# Mutating a nanobody against a Hymenobacter XRE family regulator

Our target was an XRE family transcriptional regulator from Hymenobacter.

Target sequence: MAAPHSSTFLLELARRLKAVREARGQTLQEVYDETGIHVARLETGRRSVALRTVALLCRYYQVELGQLVAGLEQLLLEQQSQP

Starting nanobody, numbered sequentially along the chain: DVQLQASGGGSVQAGGSLRLSCVASQNIDDFRWMGWYRQVPGSQRERVALIISSALFYAGSVEGRFTISRDNAKNSIYLQMNNLKPEDSAVYYCRAALDSAYWGQGTQVTVSS

Modelled complex:
């Protein structure tokens, strides 16, 4: 079975991570310096990210992991219908 | 140019409720995120609540008492504030990000003991 197209899922996750960082007023360099996580790469949405990495960022950003990822699984079902 | 108009502030006794509204000049579906911030004189604006797509985030000091929501048909976001406390007194601002982040005008909330 072909895997669902994951780019919409990853783009939305990246968008949410970027939004949380921006809402906190933090730069990419600031987050890297404090966490060691290369969030610039994660915020492109071009690559899979480990759930543990997302959870570490959520702890650092003081947001709930469950809220950050809410509804993302629905995007995997929708990708096949886009032109 | 994005315009955000916040309203609904006012004076209320401790324990009371208020509902803030923020109307955007364009379709709120286009925003990457939206939120409410507040500021007391002499302090920086603090984030109170944030909507990113369907995800909702709250400052710990307001969790369980404040609810952020949206109405796409009215191009509006709301902040329902229940069980208000004197420390919630502040100027409240809505903020939204399109290409960059934009601030609305503030609306004053005053909570008396």
């Amino acid at each position: 079975m072909a895997a669902p197209h994951s780019s919409t899922f990853l783009l939305e996750l990246a968008r949410r991570l970027k939004a949380v960082r921006e809402a906190r007023g933090q730069t990419l360099q600031e987050v890297y310096d404090e966490t060691g996580i290369h969030v610039a790469r994660l915020e492109t949405g071009r690559r899979s990210v480990a759930l543990r990495t997302v959870a570490l960022l959520c702890r650092y950003y003081q947001v709930e992991l469950g809220q950050l990822v809410a509804g993302l699984e629905q995007l995997l079902l929708e990708q096949q219908s886009q032109p | 140019d994005v315009q955000l108009q916040a309203s609904g502030g006012g004076s209320v006794q401790a324990g009371g409720s208020l509902r803030l509204s923020c109307v955007a000049s364009q379709n709120i579906d286009d925003f990457r995120w939206m939120g409410w911030y507040r500021q007391v004189p002499g302090s920086q604006r603090e984030r109170v609540a944030l909507i990113i797509s369907s995800a909702l985030f709250y400052a710990g000091s307001v969790e369980g008492r404040f609810t952020i929501s949206r109405d796409n048909a009215k191009n509006s976001i709301y902040l329902q504030m229940n069980n208000l406390k004197p420390e919630d007194s502040a100027v409240y601002y809505c903020r939204a990000a399109l290409d960059s982040a934009y601030w609305g005008q503030g609306t004053q909330v005053t909570v008396s003991s």

Nothing here was measured: every structure and binding effect is a computational prediction.

## 1. R32Y

We began in CDR1, where the R32Y form of the binder was predicted to grip the target less tightly. A positive charge gave way to an aromatic ring, but neither version had a reliable docking position, so we had no contacts to explain the loss.

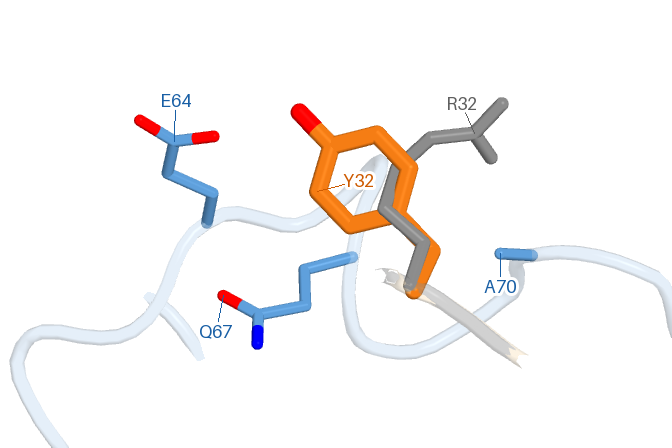
R32Y, with the old binder laid onto the new pose, showing the old side chain in gray, the new one in orange and target residues E64, Q67 and A70 in blue. Here and below, any dashes link polar atoms that lie close in one sampled model; the text goes by what most predictions agree on, which may be fewer bonds.

## 2. L56N

Once L56N was introduced in CDR2, the nanobody probably became a weaker binder, though this prediction was uncertain. Asparagine is polar where leucine is greasy. With the placement still unresolved, we could not tell whether that mattered.

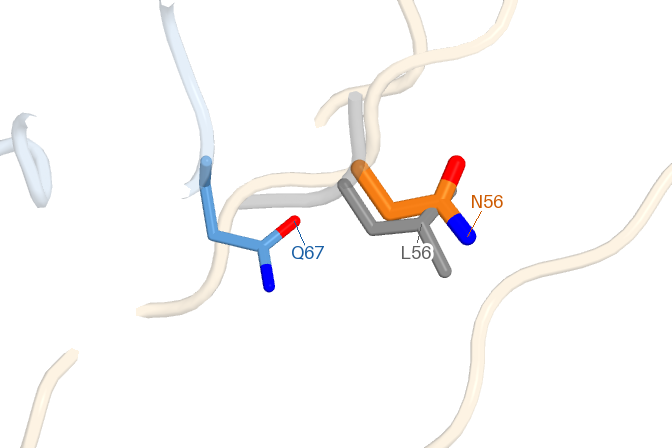
L56N beside target residue Q67.

## 3. L50R

Carrying L50R, the modelled complex appeared less stable than that of the parent sequence, our best design up to then. A long, charged side chain replaced a hydrophobic one in CDR2, again without a trustworthy pose.

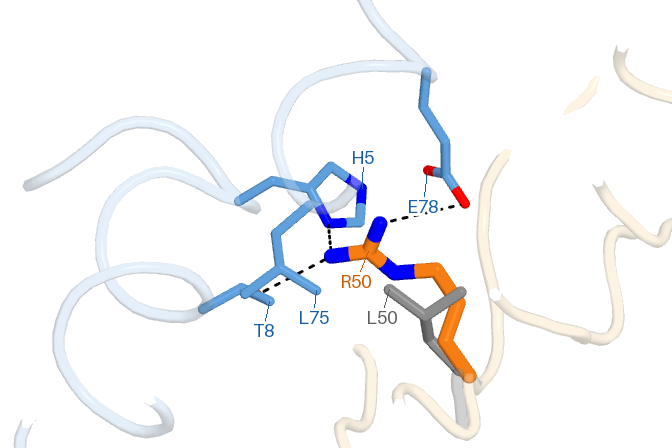
L50R near target H5, T8, L75 and E78, with the old binder laid onto the new pose.

## 4. I52M

With I52M, the predicted association seemed to deteriorate. This CDR2 position stayed hydrophobic but traded a branched side chain for a more flexible one. Neither form docked convincingly, leaving the cause open.

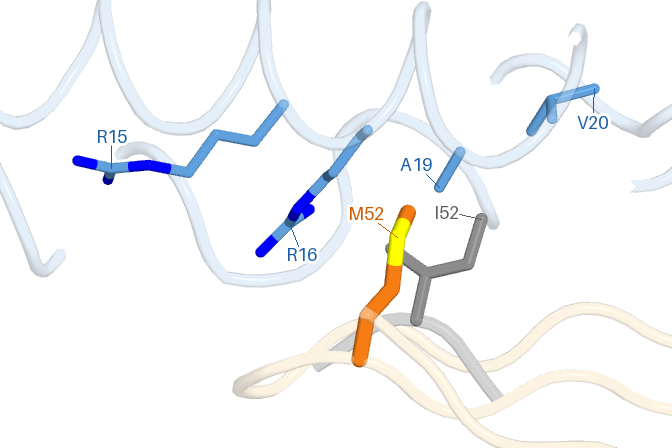
I52M among target R15, R16, A19 and V20.

## 5. R32W

Back in CDR1, the R32W form was expected to hold the target less tightly. Both aromatic replacements had now fared worse than arginine, which hinted that its charge or flexibility was useful, though we had no dependable contacts to check.

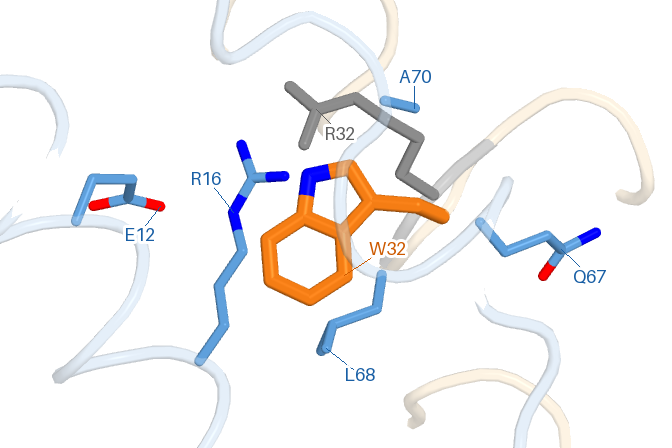
R32W near target E12, R16, Q67, L68 and A70, with the old binder laid onto the new pose.

## 6. R95L

Once R95L was introduced, the nanobody became a weaker binder in the prediction. This CDR3 side chain lost its charge and its hydrogen-bond donors, but any partner on the target remained unknown.

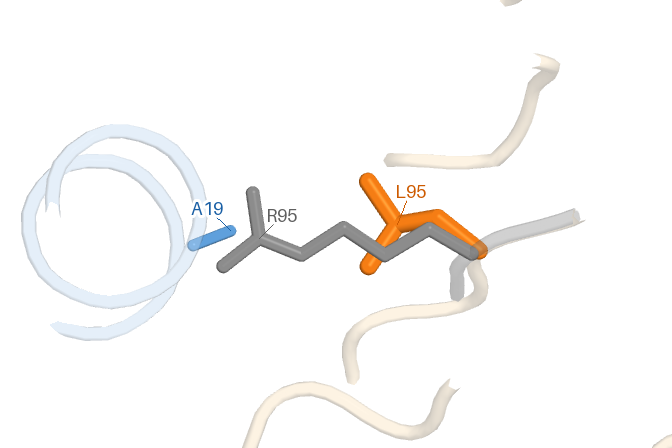
R95L near target A19, with the old binder laid onto the new pose.

## 7. W33I

Carrying W33I, the computed complex appeared less stable than the parent's. CDR1 gave up a broad ring for a smaller aliphatic group. Both poses were too uncertain to interpret, and we still kept the starting sequence.

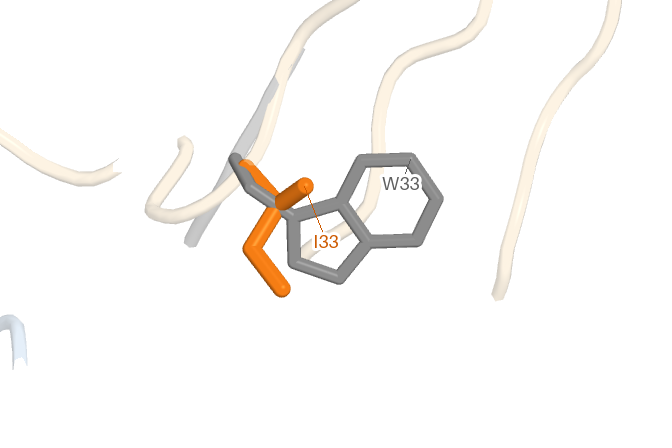
W33I, with the old binder laid onto the new pose and no target residue close enough to draw.

## 8. A101E

With A101E in CDR3, the predicted association seemed to improve, and we now had a credible pose. Yet the new glutamate sat close to the target's E22, a like charge that should repel it, so its contacts did not explain the gain. This mutant became the parent sequence.

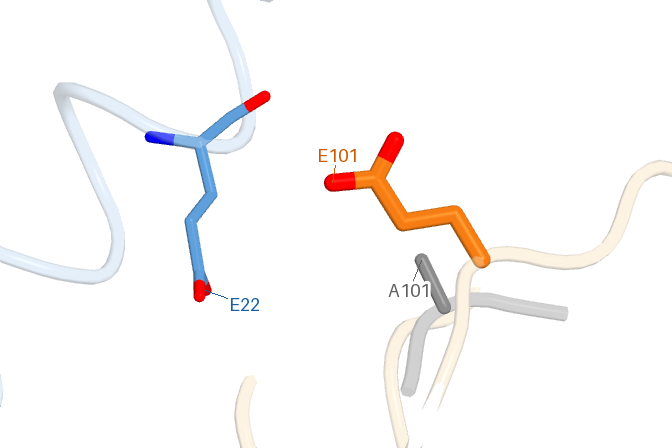
A101E beside target E22.

## 9. I52Q

The I52Q form was predicted to grip the target far less tightly. In the parent, the binder's I52 nestled against R16, A19 and V20 on a target helix; with glutamine, no reliable pose survived. A polar amide presumably suited that largely nonpolar patch poorly. Recall that methionine had also lost ground, so isoleucine's shape may have counted too.

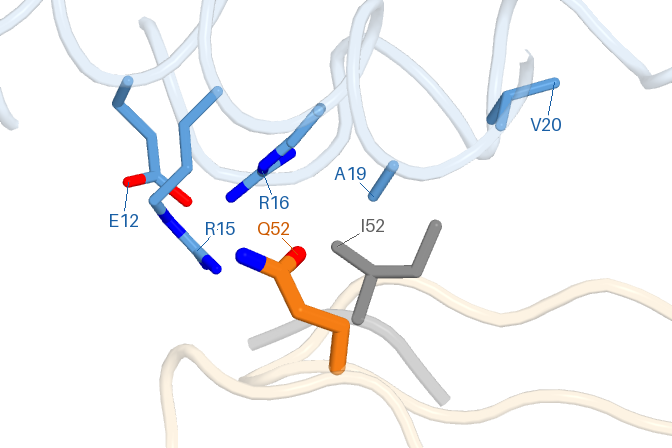
I52Q among target E12, R15, R16, A19 and V20, with the mutant laid onto the earlier design's pose.

## 10. R95F

Once R95F was introduced, the nanobody became a much weaker predicted binder. Its R95 had donated a hydrogen bond to the backbone of the target's A23, and the mutant no longer docked convincingly. Neither phenylalanine nor the earlier leucine can make that side-chain bond, which may explain both losses.

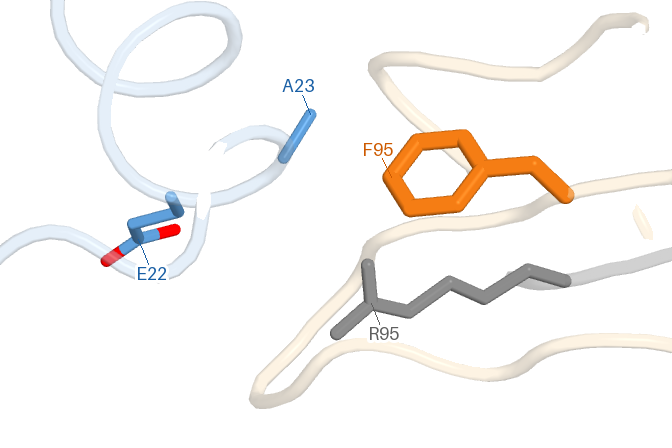
R95F beside target E22 and A23.

## 11. R32P

Carrying R32P, the modelled complex appeared far less stable than the parent's. The binder's R32 had formed a salt bridge with the target's E22, whereas the proline mutant had no dependable placement. Proline may have strained CDR1, but all three replacements here removed the positive charge, making that the likelier common cause.

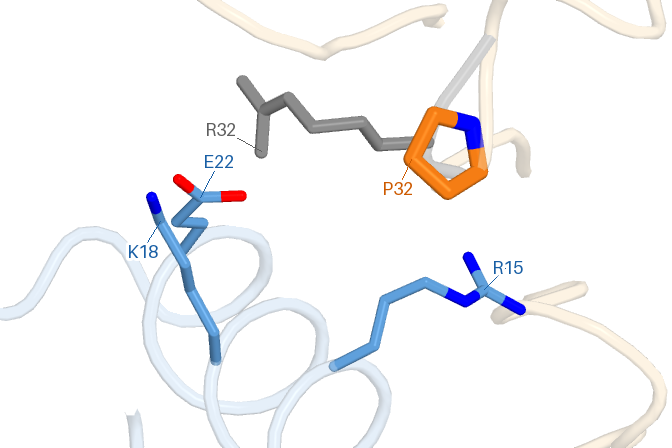
R32P near target R15, K18 and E22, with the mutant laid onto the earlier design's pose.

## 12. S54E

With S54E in CDR2, the computed association seemed to improve. Serine had only grazed the target's R16 and A70, and glutamate brushed those two and G71. A negative charge near R16 might have helped, but no salt bridge appeared, so the contacts explained little. We carried S54E forward with A101E.

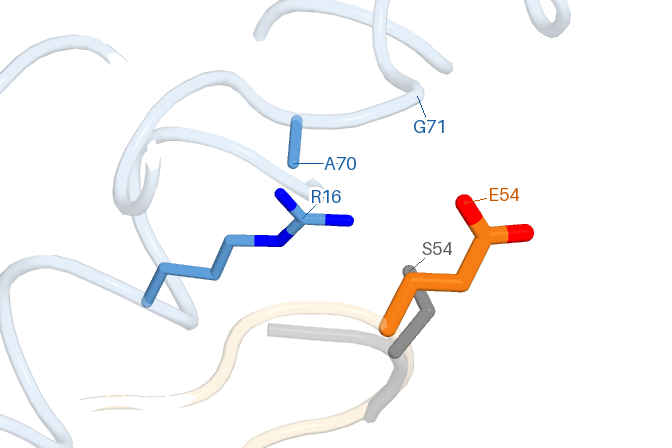
S54E near target R16, A70 and G71.

## 13. W33Y

The W33Y form was expected to hold the target much less tightly. The binder's W33 had lain against the target's A19, E22 and A23 and hydrogen-bonded to E22. Tyrosine kept the two alanines but lost both interactions with E22. Taken with the isoleucine result, this suggested that the site needed tryptophan's broad ring and well-placed NH.

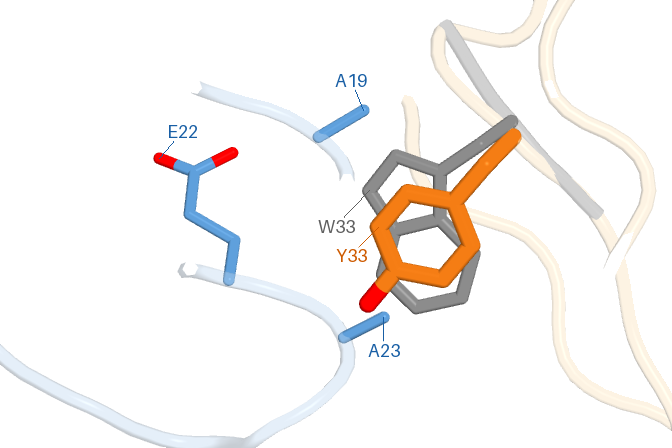
W33Y against target A19, E22 and A23.

## 14. F57I

Once F57I was introduced in CDR2, the nanobody became a far tighter binder in the prediction. Phenylalanine had packed against the target's V20, V63, Q67 and L68, and isoleucine kept all but V20.

Now look at what changed around it. The binder's L56 lost its backbone hydrogen bond to the target's Q67, while the binder's Y58 backbone and framework E63 each gained a bond to Q67. Framework R47 also bonded to the backbone of the target's Q62. The smaller hydrophobic side chain plausibly let the surfaces settle into a better fit. F57I joined the parent sequence.

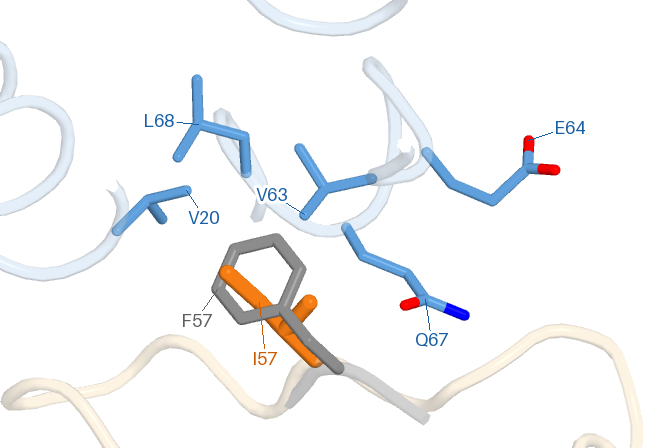
F57I among target V20, V63, E64, Q67 and L68.

## 15. A55E

Carrying A55E, the computed complex appeared much less stable than the parent's. A55, in CDR2, had rested against the target's R16, and with glutamate the pose became unreliable. You might expect the opposite charges to attract, but there may have been room only for a small side chain.

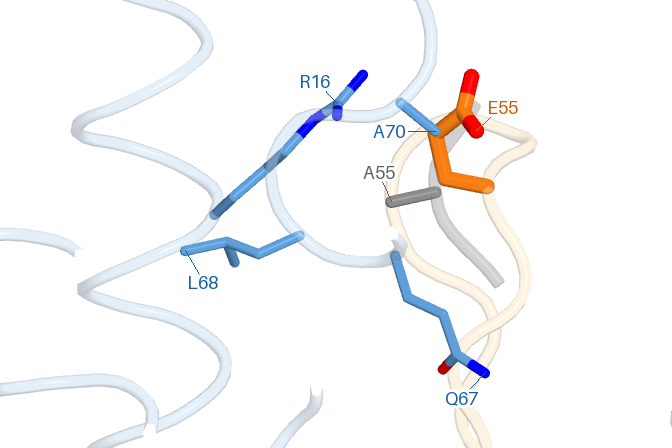
A55E near target R16, Q67, L68 and A70.

## 16. Y58W

With Y58W, the predicted association seemed to deteriorate sharply, and no convincing pose remained. Y58, in CDR2, had bonded to the target's Q67 through its backbone. Tryptophan has the same backbone, so the contact alone did not explain the loss; perhaps the larger ring pushed this segment out of place.

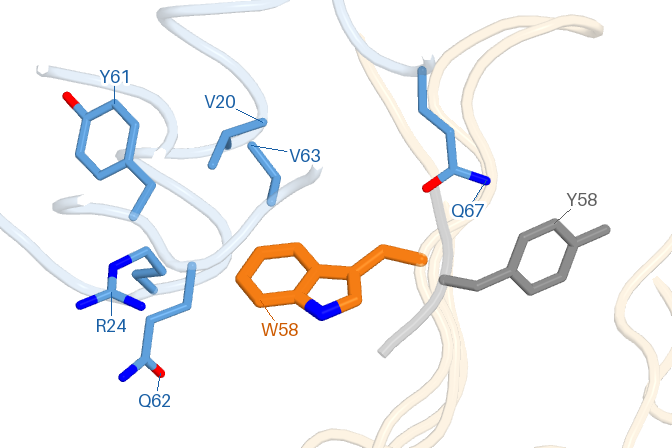
Y58W near target V20, R24, Y61, Q62, V63 and Q67.

## What this target wants

Our best design combined S54E, F57I and A101E. It was predicted to bind far better than the starting nanobody, with a well-defined interface.

Final sequence: DVQLQASGGGSVQAGGSLRLSCVASQNIDDFRWMGWYRQVPGSQRERVALIISEALIYAGSVEGRFTISRDNAKNSIYLQMNNLKPEDSAVYYCRAALDSEYWGQGTQVTVSS

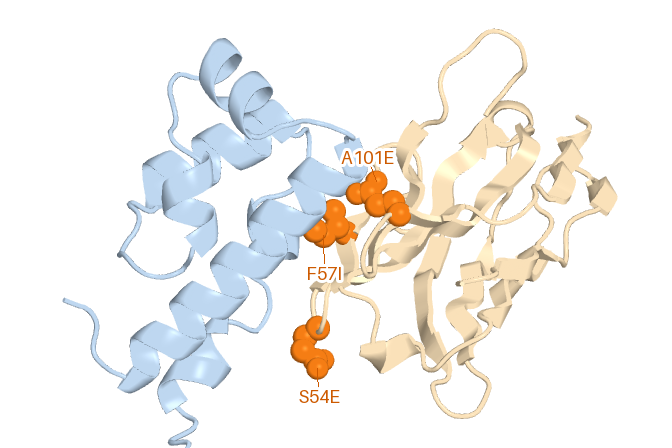
The whole final complex, with the target in pale blue, the binder in pale orange and the side chains that differ from the start as orange spheres.

So what did the predictions favor? Along the target helix from E12 to A23, they favored nonpolar packing flanked by polar bonds. The binder's branched I52 covered R16 and A19, its small A55 fitted against R16, and its L50 met A23. W33 spanned A19 to A23 and bonded to E22, which also took a salt bridge from R32, despite that arginine's nearness to the target's K18. The binder's R95 and framework Y37 donated hydrogen bonds to the A23 backbone, and its S53 bonded to E12.

At the target's Q62 to L68 patch, the predictions favored a compact hydrophobic residue, isoleucine, at binder position 57, with hydrogen bonds from the binder's R47, Y58 backbone and E63 around it. They also favored glutamate at binder positions 54 and 101, for reasons the contacts left unclear.

They argued against removing the binder's arginines at 32 and 95, shrinking W33, replacing I52 with a flexible or polar residue, putting arginine at 50 or glutamate at 55, and enlarging Y58. Above all, they favored fit: a nearby opposite charge did not guarantee a gain, and a smaller side chain could outdo one that touched more of the target.